Biochemist: Which surface does this nanobody cover on its target, an SH3 domain-containing protein from Betaproteobacteria?

Target sequence: MIVSIDFSLFSSPTKAYGNVTGDICIDGSVQVGDDVRILQPEEGDWFTGSLKVISISKIPGDSKLLIGLQDVVTRTPEDAARLCFRFKREIGWFCDVYD

Starting nanobody: QVQLVESGGGSVQAGGSLRLSCAASGNISSVSRMGWFRQAPGKEREGVAALLKVTRRTYYADSVKGRFTVSLDNAKNTVYLQMNSLKPEDTALYYCAALSPRVNVELGYLTVKWYWGQGTQVTVSA

Structural biologist: Mostly strands, plus the end of a helix. CDR1 and CDR2 lie around the target's T21 to C25 stretch and near its G92 and F94. CDR3 pairs with the target backbone at C25 and D27, then reaches across to target residues D34 through Q40. Numbering is sequential along each chain, with no antibody scheme. All structures and binding outcomes here are computed, and none is measured.

Biochemist: What happens with P to D at position 101, in CDR3?

Structural biologist: The proline rests against target I24 and shares a backbone hydrogen bond with C25. Predicted affinity falls sharply, and the mutant has no reliable placement on the target. A charge is probably costly beside that nonpolar side chain.

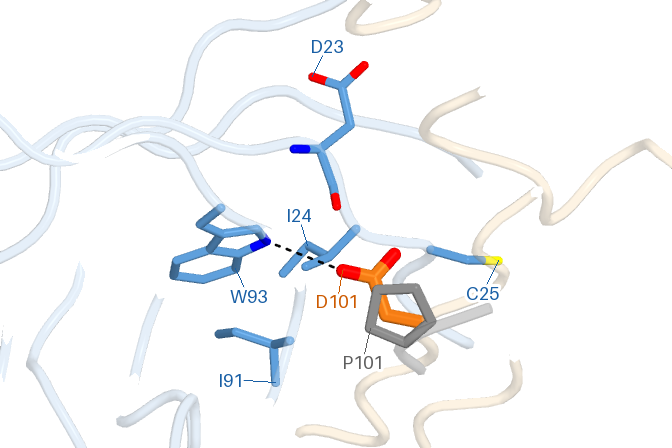
P to D at position 101 near target I24, C25 and I91, with the old side chain gray, the new one orange and target residues blue. In every panel, a dashed line is a polar contact in that particular model; the text follows the consensus of the predictions, so the two can differ.

Biochemist: And R to E at position 33, in CDR1?

Structural biologist: The arginine touches target G92 and hydrogen-bonds to its backbone. Predicted binding is improved, making this the current lead. Glutamate only grazes target I91 and G92, but binder L52 gains contact with target G22, and binder V54 and T55 with target S4. The benefit may come from CDR2 settling differently.

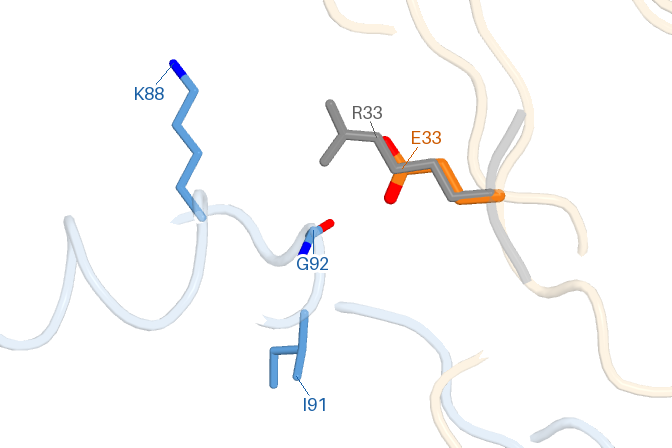
R to E at position 33, with target K88, I91 and G92.

Biochemist: What about R to D at position 57, in CDR2?

Structural biologist: This arginine hydrogen-bonds to target T21, lies against F94 and forms a salt bridge with D96. Predicted affinity decreases greatly, and no convincing complex emerges. Aspartate is likely too short for those contacts and repelled by the target's D96.

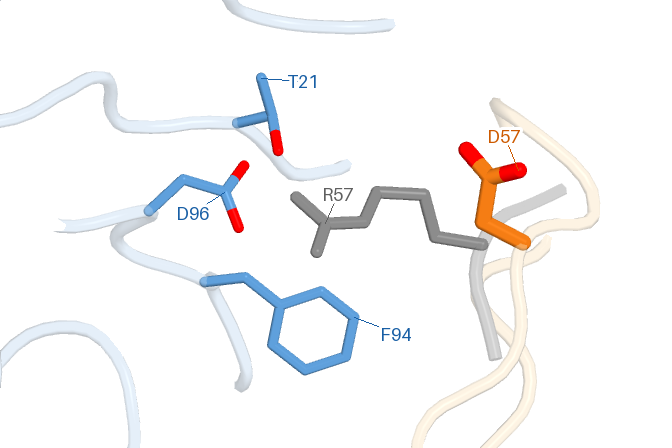
R to D at position 57, overlaid on the earlier pose beside target T21, F94 and D96.

Biochemist: How does L to V at position 52 fare?

Structural biologist: This CDR2 leucine covers target G22, D23 and F94. The modelled interface deteriorates severely, leaving the nanobody's position uncertain. Valine is also hydrophobic, but it is shorter and branches nearer the backbone, so it may not span the patch.

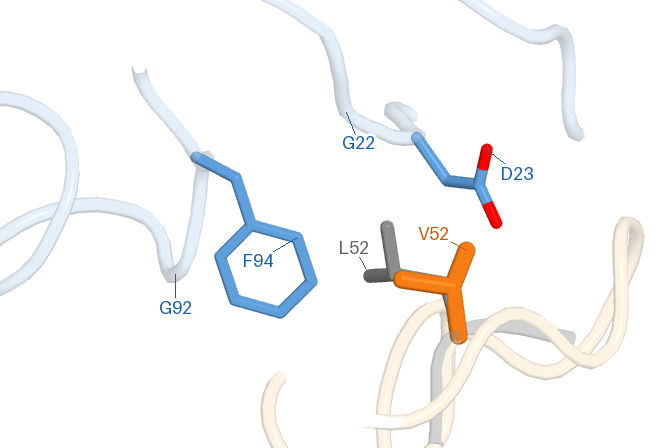
L to V at position 52, overlaid on the earlier pose beside target G22, D23 and F94.

Biochemist: Suppose S to L at position 29 comes with T to A at position 58?

Structural biologist: Binder S29, in CDR1, only brushes target I2, as CDR2's T58 does target F94. Predicted binding is greatly reduced, with no dependable docking. Such faint contacts don't explain the loss, and neither replacement can be singled out.

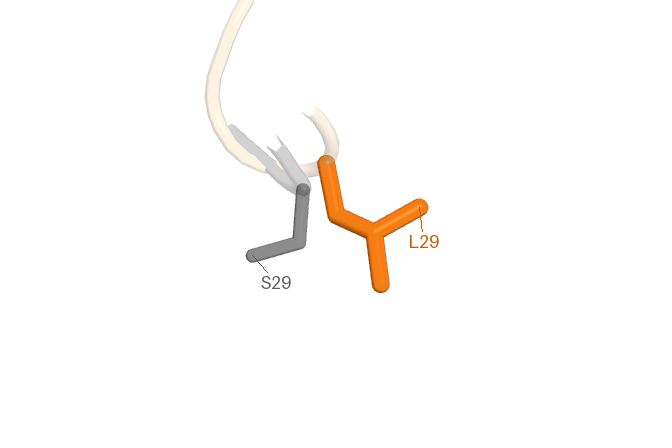
S to L at position 29, overlaid on the earlier pose, with no target residue close enough to draw.

Biochemist: What does S to T at position 30 do?

Structural biologist: This CDR1 serine sits against target C25. Predicted affinity falls steeply. Threonine keeps that contact, and binder R102 gains packing against target D27, but binder L52 loses target G22 and D23, and binder K53 loses its backbone hydrogen bond to D23. The extra methyl may displace CDR2 indirectly.

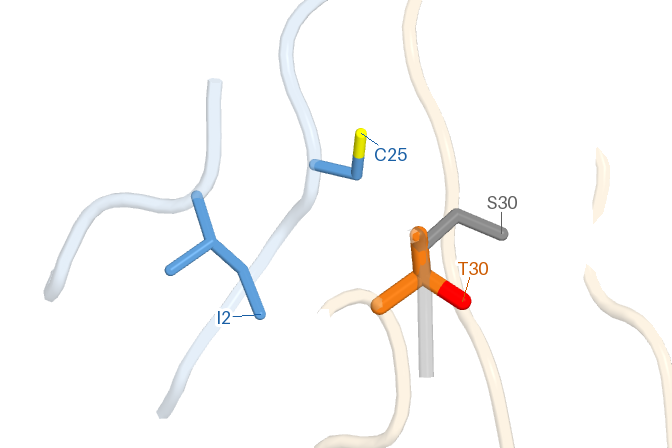
S to T at position 30, with target I2 and C25.

Biochemist: And R to D at position 102, in CDR3?

Structural biologist: The arginine leans on target C25 and forms a salt bridge with D27. The replacement is expected to reduce affinity greatly, and the bound arrangement becomes uncertain. It plausibly turns an attraction into a repulsion.

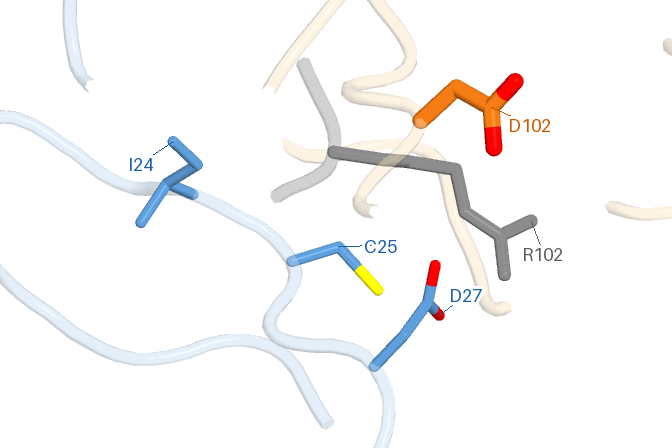
R to D at position 102, overlaid on the earlier pose beside target I24, C25 and D27.

Biochemist: What about R to L at position 102?

Structural biologist: The same contacts with target C25 and D27 are at stake. Predicted affinity again decreases sharply, without a trustworthy complex. Since leucine is neutral, repulsion alone cannot explain both mutants, and losing the salt bridge is the likelier shared cause.

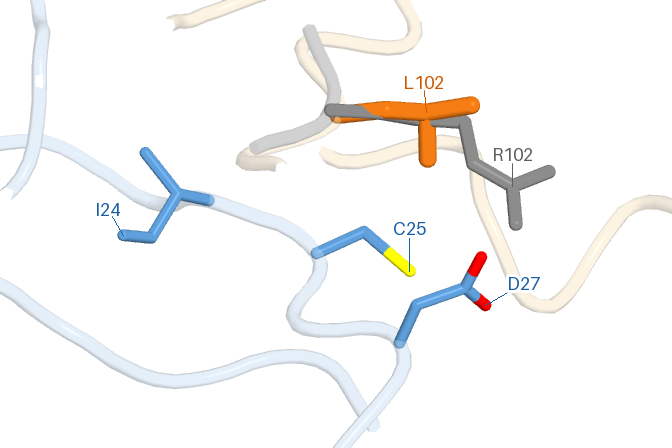
R to L at position 102, with target I24, C25 and D27.

Biochemist: Take V to A at position 54 together with Y to E at position 109.

Structural biologist: CDR2's V54 nestles among target I2, S4, D23 and K64, with its backbone hydrogen-bonded to D23. CDR3's Y109 hardly reaches target D27. The modelled interface deteriorates badly, and the nanobody cannot be placed with confidence. Lost valine packing or a new acid near target D27 could each contribute.

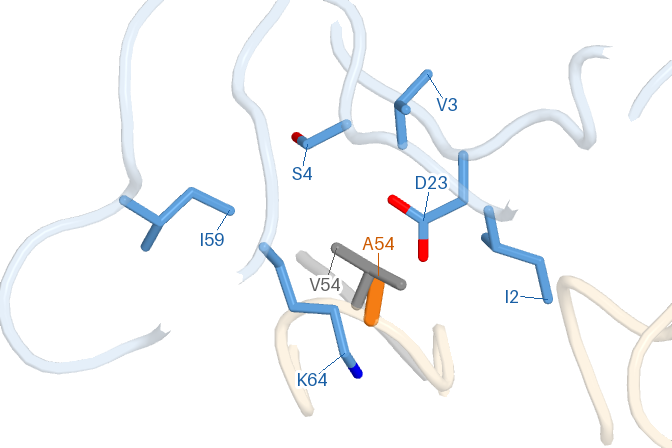
V to A at position 54, overlaid on the earlier pose beside target I2, S4, D23 and K64.

Biochemist: How about V to P at position 103 with L to W at position 110?

Structural biologist: Both are in CDR3. The valine contacts target I24, I26, V36 and R37 and pairs with the backbone of C25 and D27. The leucine lies along target R37, I38 and L39, its backbone bonded to Q40. Predicted binding is reduced drastically, with no settled orientation. Proline cannot donate a backbone hydrogen bond and tryptophan may be too bulky, but their effects aren't separated.

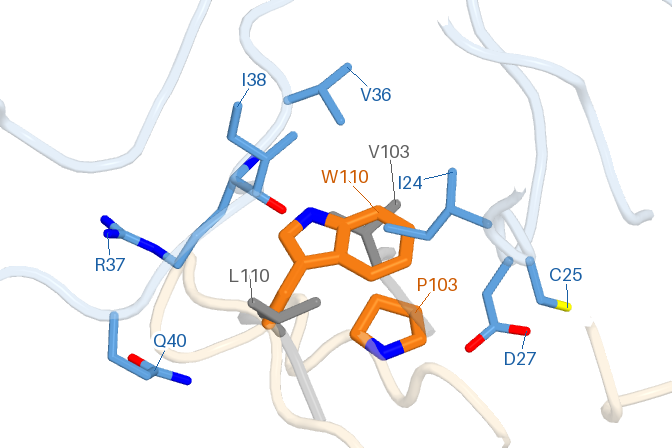
V to P at position 103 and L to W at position 110, overlaid on the earlier pose beside target C25, D27, R37 and Q40.

Biochemist: What follows from L to Y at position 52?

Structural biologist: The leucine spans target G22, D23 and F94. Predicted affinity falls a long way, and no credible binding mode appears. Taken with the valine mutant, this suggests a site that is particular about size and shape.

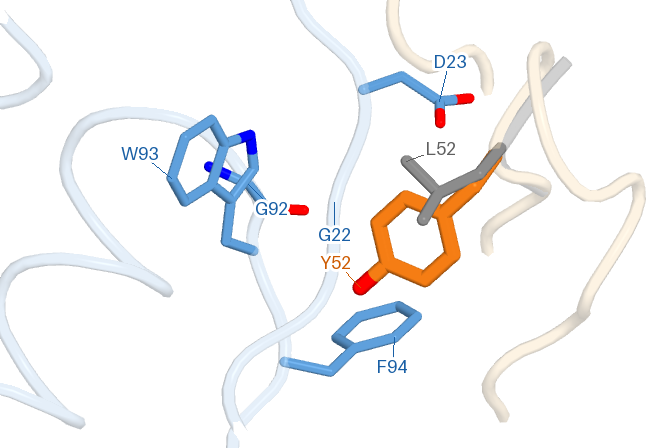
L to Y at position 52, overlaid on the earlier pose beside target G22, D23, W93 and F94.

Biochemist: And P to A at position 101?

Structural biologist: In the current lead, the proline touches target I24 and I91 and pairs with the C25 backbone. Predicted affinity rises, so alanine is carried forward alongside binder E33. It keeps the hydrogen bond but gives up the packing. Perhaps removing the ring lets the loop relax, without the charge that aspartate brings.

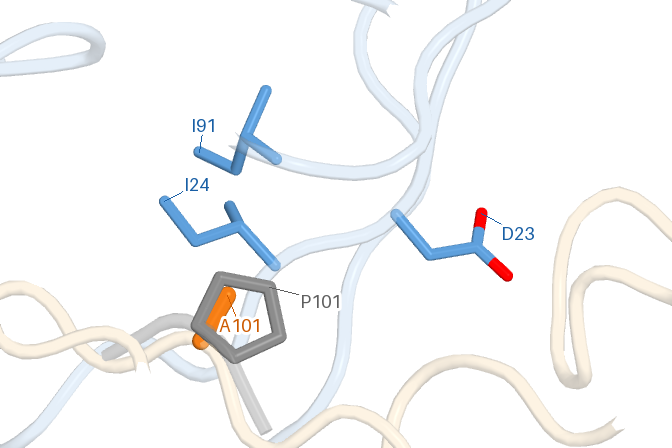
P to A at position 101, with target D23, I24 and I91.

Biochemist: What about going back, with E to R at position 33?

Structural biologist: The glutamate now rests on target G92. Predicted binding is essentially unchanged, and the current lead keeps E33. Arginine restores the hydrogen bond to the target's G92 backbone, while binder Y59 loses contact with target K88. Glutamate's earlier advantage seems to depend on the surrounding sequence.

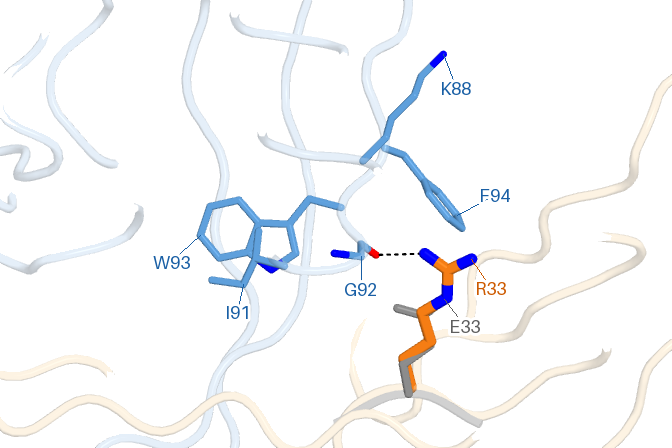
E to R at position 33, with target K88, G92 and F94.

Biochemist: How does G to N at position 108 turn out?

Structural biologist: This CDR3 glycine hydrogen-bonds through its backbone to target R37. The modelled interface improves, and the mutant becomes the current lead. Asparagine preserves that bond and adds one to target S50, a likely source of the gain, since glycine has no side chain to offer.

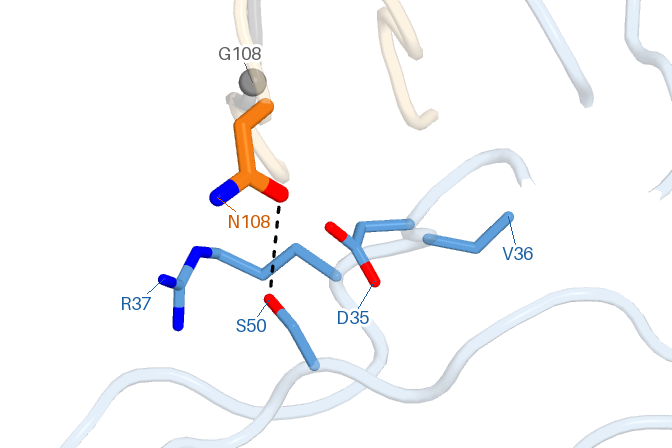
G to N at position 108, with target R37 and S50.

Biochemist: And L to F at position 52?

Structural biologist: The leucine still lies over target G22, D23 and F94. Predicted affinity decreases. Phenylalanine keeps those partners and adds target W93, while binder A50 and A101 pick up target F94 and I24, respectively. However, binder K53 and T55 lose hydrogen bonds to target D23 and S4, and binder R57 comes off F94. The ring probably makes room at its neighbours' expense.

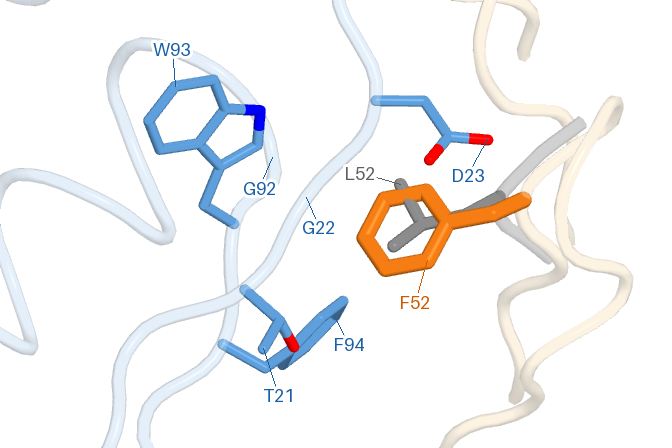
L to F at position 52, with target G22, D23, W93 and F94.

Biochemist: What does T to S at position 58 do?

Structural biologist: The threonine only skims target F94. Predicted affinity stays about level, so the current lead stands. Serine is just as peripheral, suggesting that the methyl group matters little.

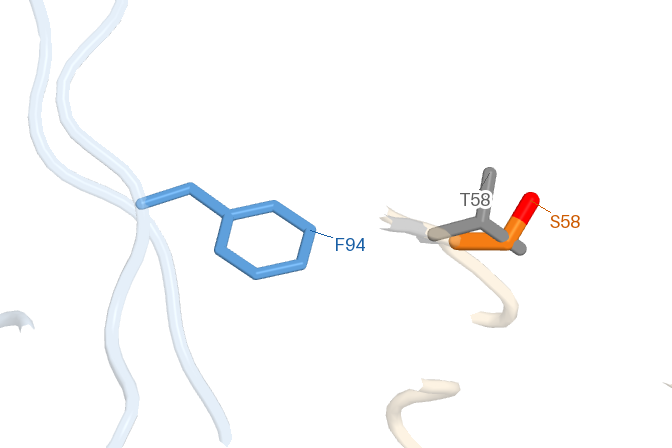
T to S at position 58, with target F94.

Biochemist: What about R to D at position 57, now in the current lead?

Structural biologist: The arginine still engages target T21, F94 and D96. Predicted binding is strongly reduced. This time a complex is modelled, but aspartate makes no lasting contact. Binder E33 and Y59 reach target F94 and T21, respectively, while binder L52 loses F94 and binder T55 loses hydrogen bonds to target S4 and D23. Arginine's reach and charge appear important in both backgrounds.

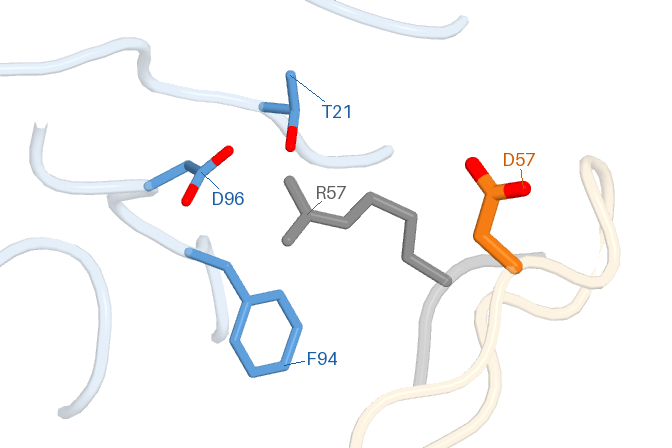
R to D at position 57, with target T21, F94 and D96.

Biochemist: Suppose S to T at position 32 comes with E to R at position 33?

Structural biologist: In CDR1, the serine touches target D23 and the glutamate touches target G92. The pair is expected to enhance affinity, and both enter the current lead. Threonine contacts target I2, D23 and I24, and arginine regains its bond to the G92 backbone, though binder L52 loses target D23. Arginine alone makes little difference in an earlier lead, so threonine's added packing is a plausible cause, but no mutant isolates it.

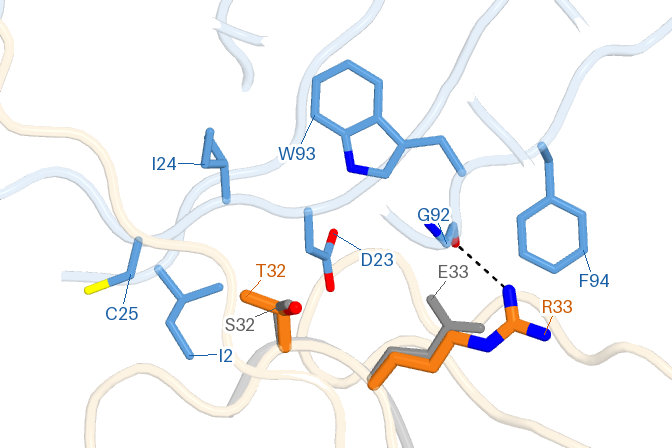
S to T at position 32 and E to R at position 33, with target I2, D23, I24 and G92.

Biochemist: And L to S at position 110?

Structural biologist: The leucine runs along target R37, I38 and L39, with a backbone hydrogen bond to Q40. Predicted affinity falls heavily. Serine holds only R37, touching it and bonding to its backbone. Binder R102 and V103 lose packing against target D27 and R37, and binder N108 loses its bond to target S50. Leucine's nonpolar bulk may brace much of CDR3.

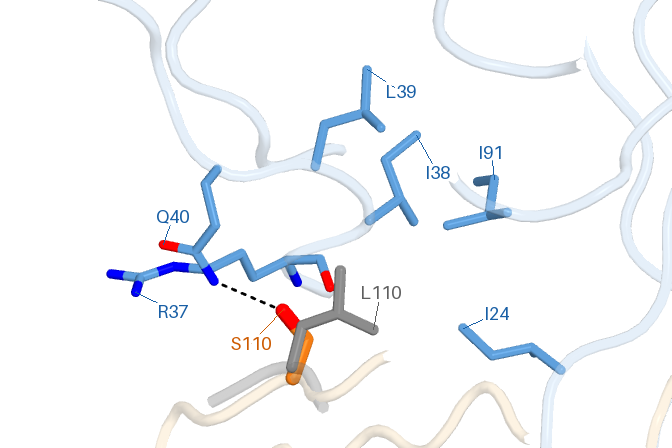
L to S at position 110, with target R37, I38, L39 and Q40.

Biochemist: Which design comes out best overall?

Structural biologist: The one carrying S to T at position 32, P to A at position 101 and G to N at position 108, with position 33 back at its original arginine. Its predicted binding is greatly improved over the start, and its interface is modelled with confidence.

Final sequence: QVQLVESGGGSVQAGGSLRLSCAASGNISSVTRMGWFRQAPGKEREGVAALLKVTRRTYYADSVKGRFTVSLDNAKNTVYLQMNSLKPEDTALYYCAALSARVNVELNYLTVKWYWGQGTQVTVSA

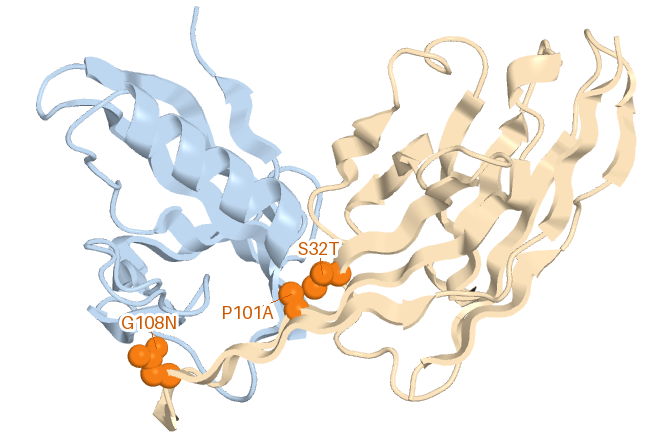
The whole final complex, with the target pale blue, the binder pale orange and side chains that differ from the start as orange spheres.

Biochemist: So what does this target want from a binder?

Structural biologist: The predictions favor a CDR3 that pairs with the target backbone at C25 and D27, with a small, uncharged alanine at binder position 101. Binder V103 and L110 supply hydrophobic packing around target I24, V36 and I38, and binder N108 adds a polar link to target S50. Arginines at binder positions 57 and 102 meet the target's D96 and D27. Leucine suits binder position 52 better than the smaller or aromatic alternatives tried. In CDR1, the favored combination is S30, T32 and R33, although position 33 also accepts glutamate.

The same predictions argue against acids at binder positions 57, 101 and 102, against giving up the salt bridge at 102, and against a small polar residue at 110. Even an added methyl at position 30 is disfavored. A new contact looks most useful when it leaves the neighbouring hydrogen bonds in place, particularly those between CDR2 and the target's D23.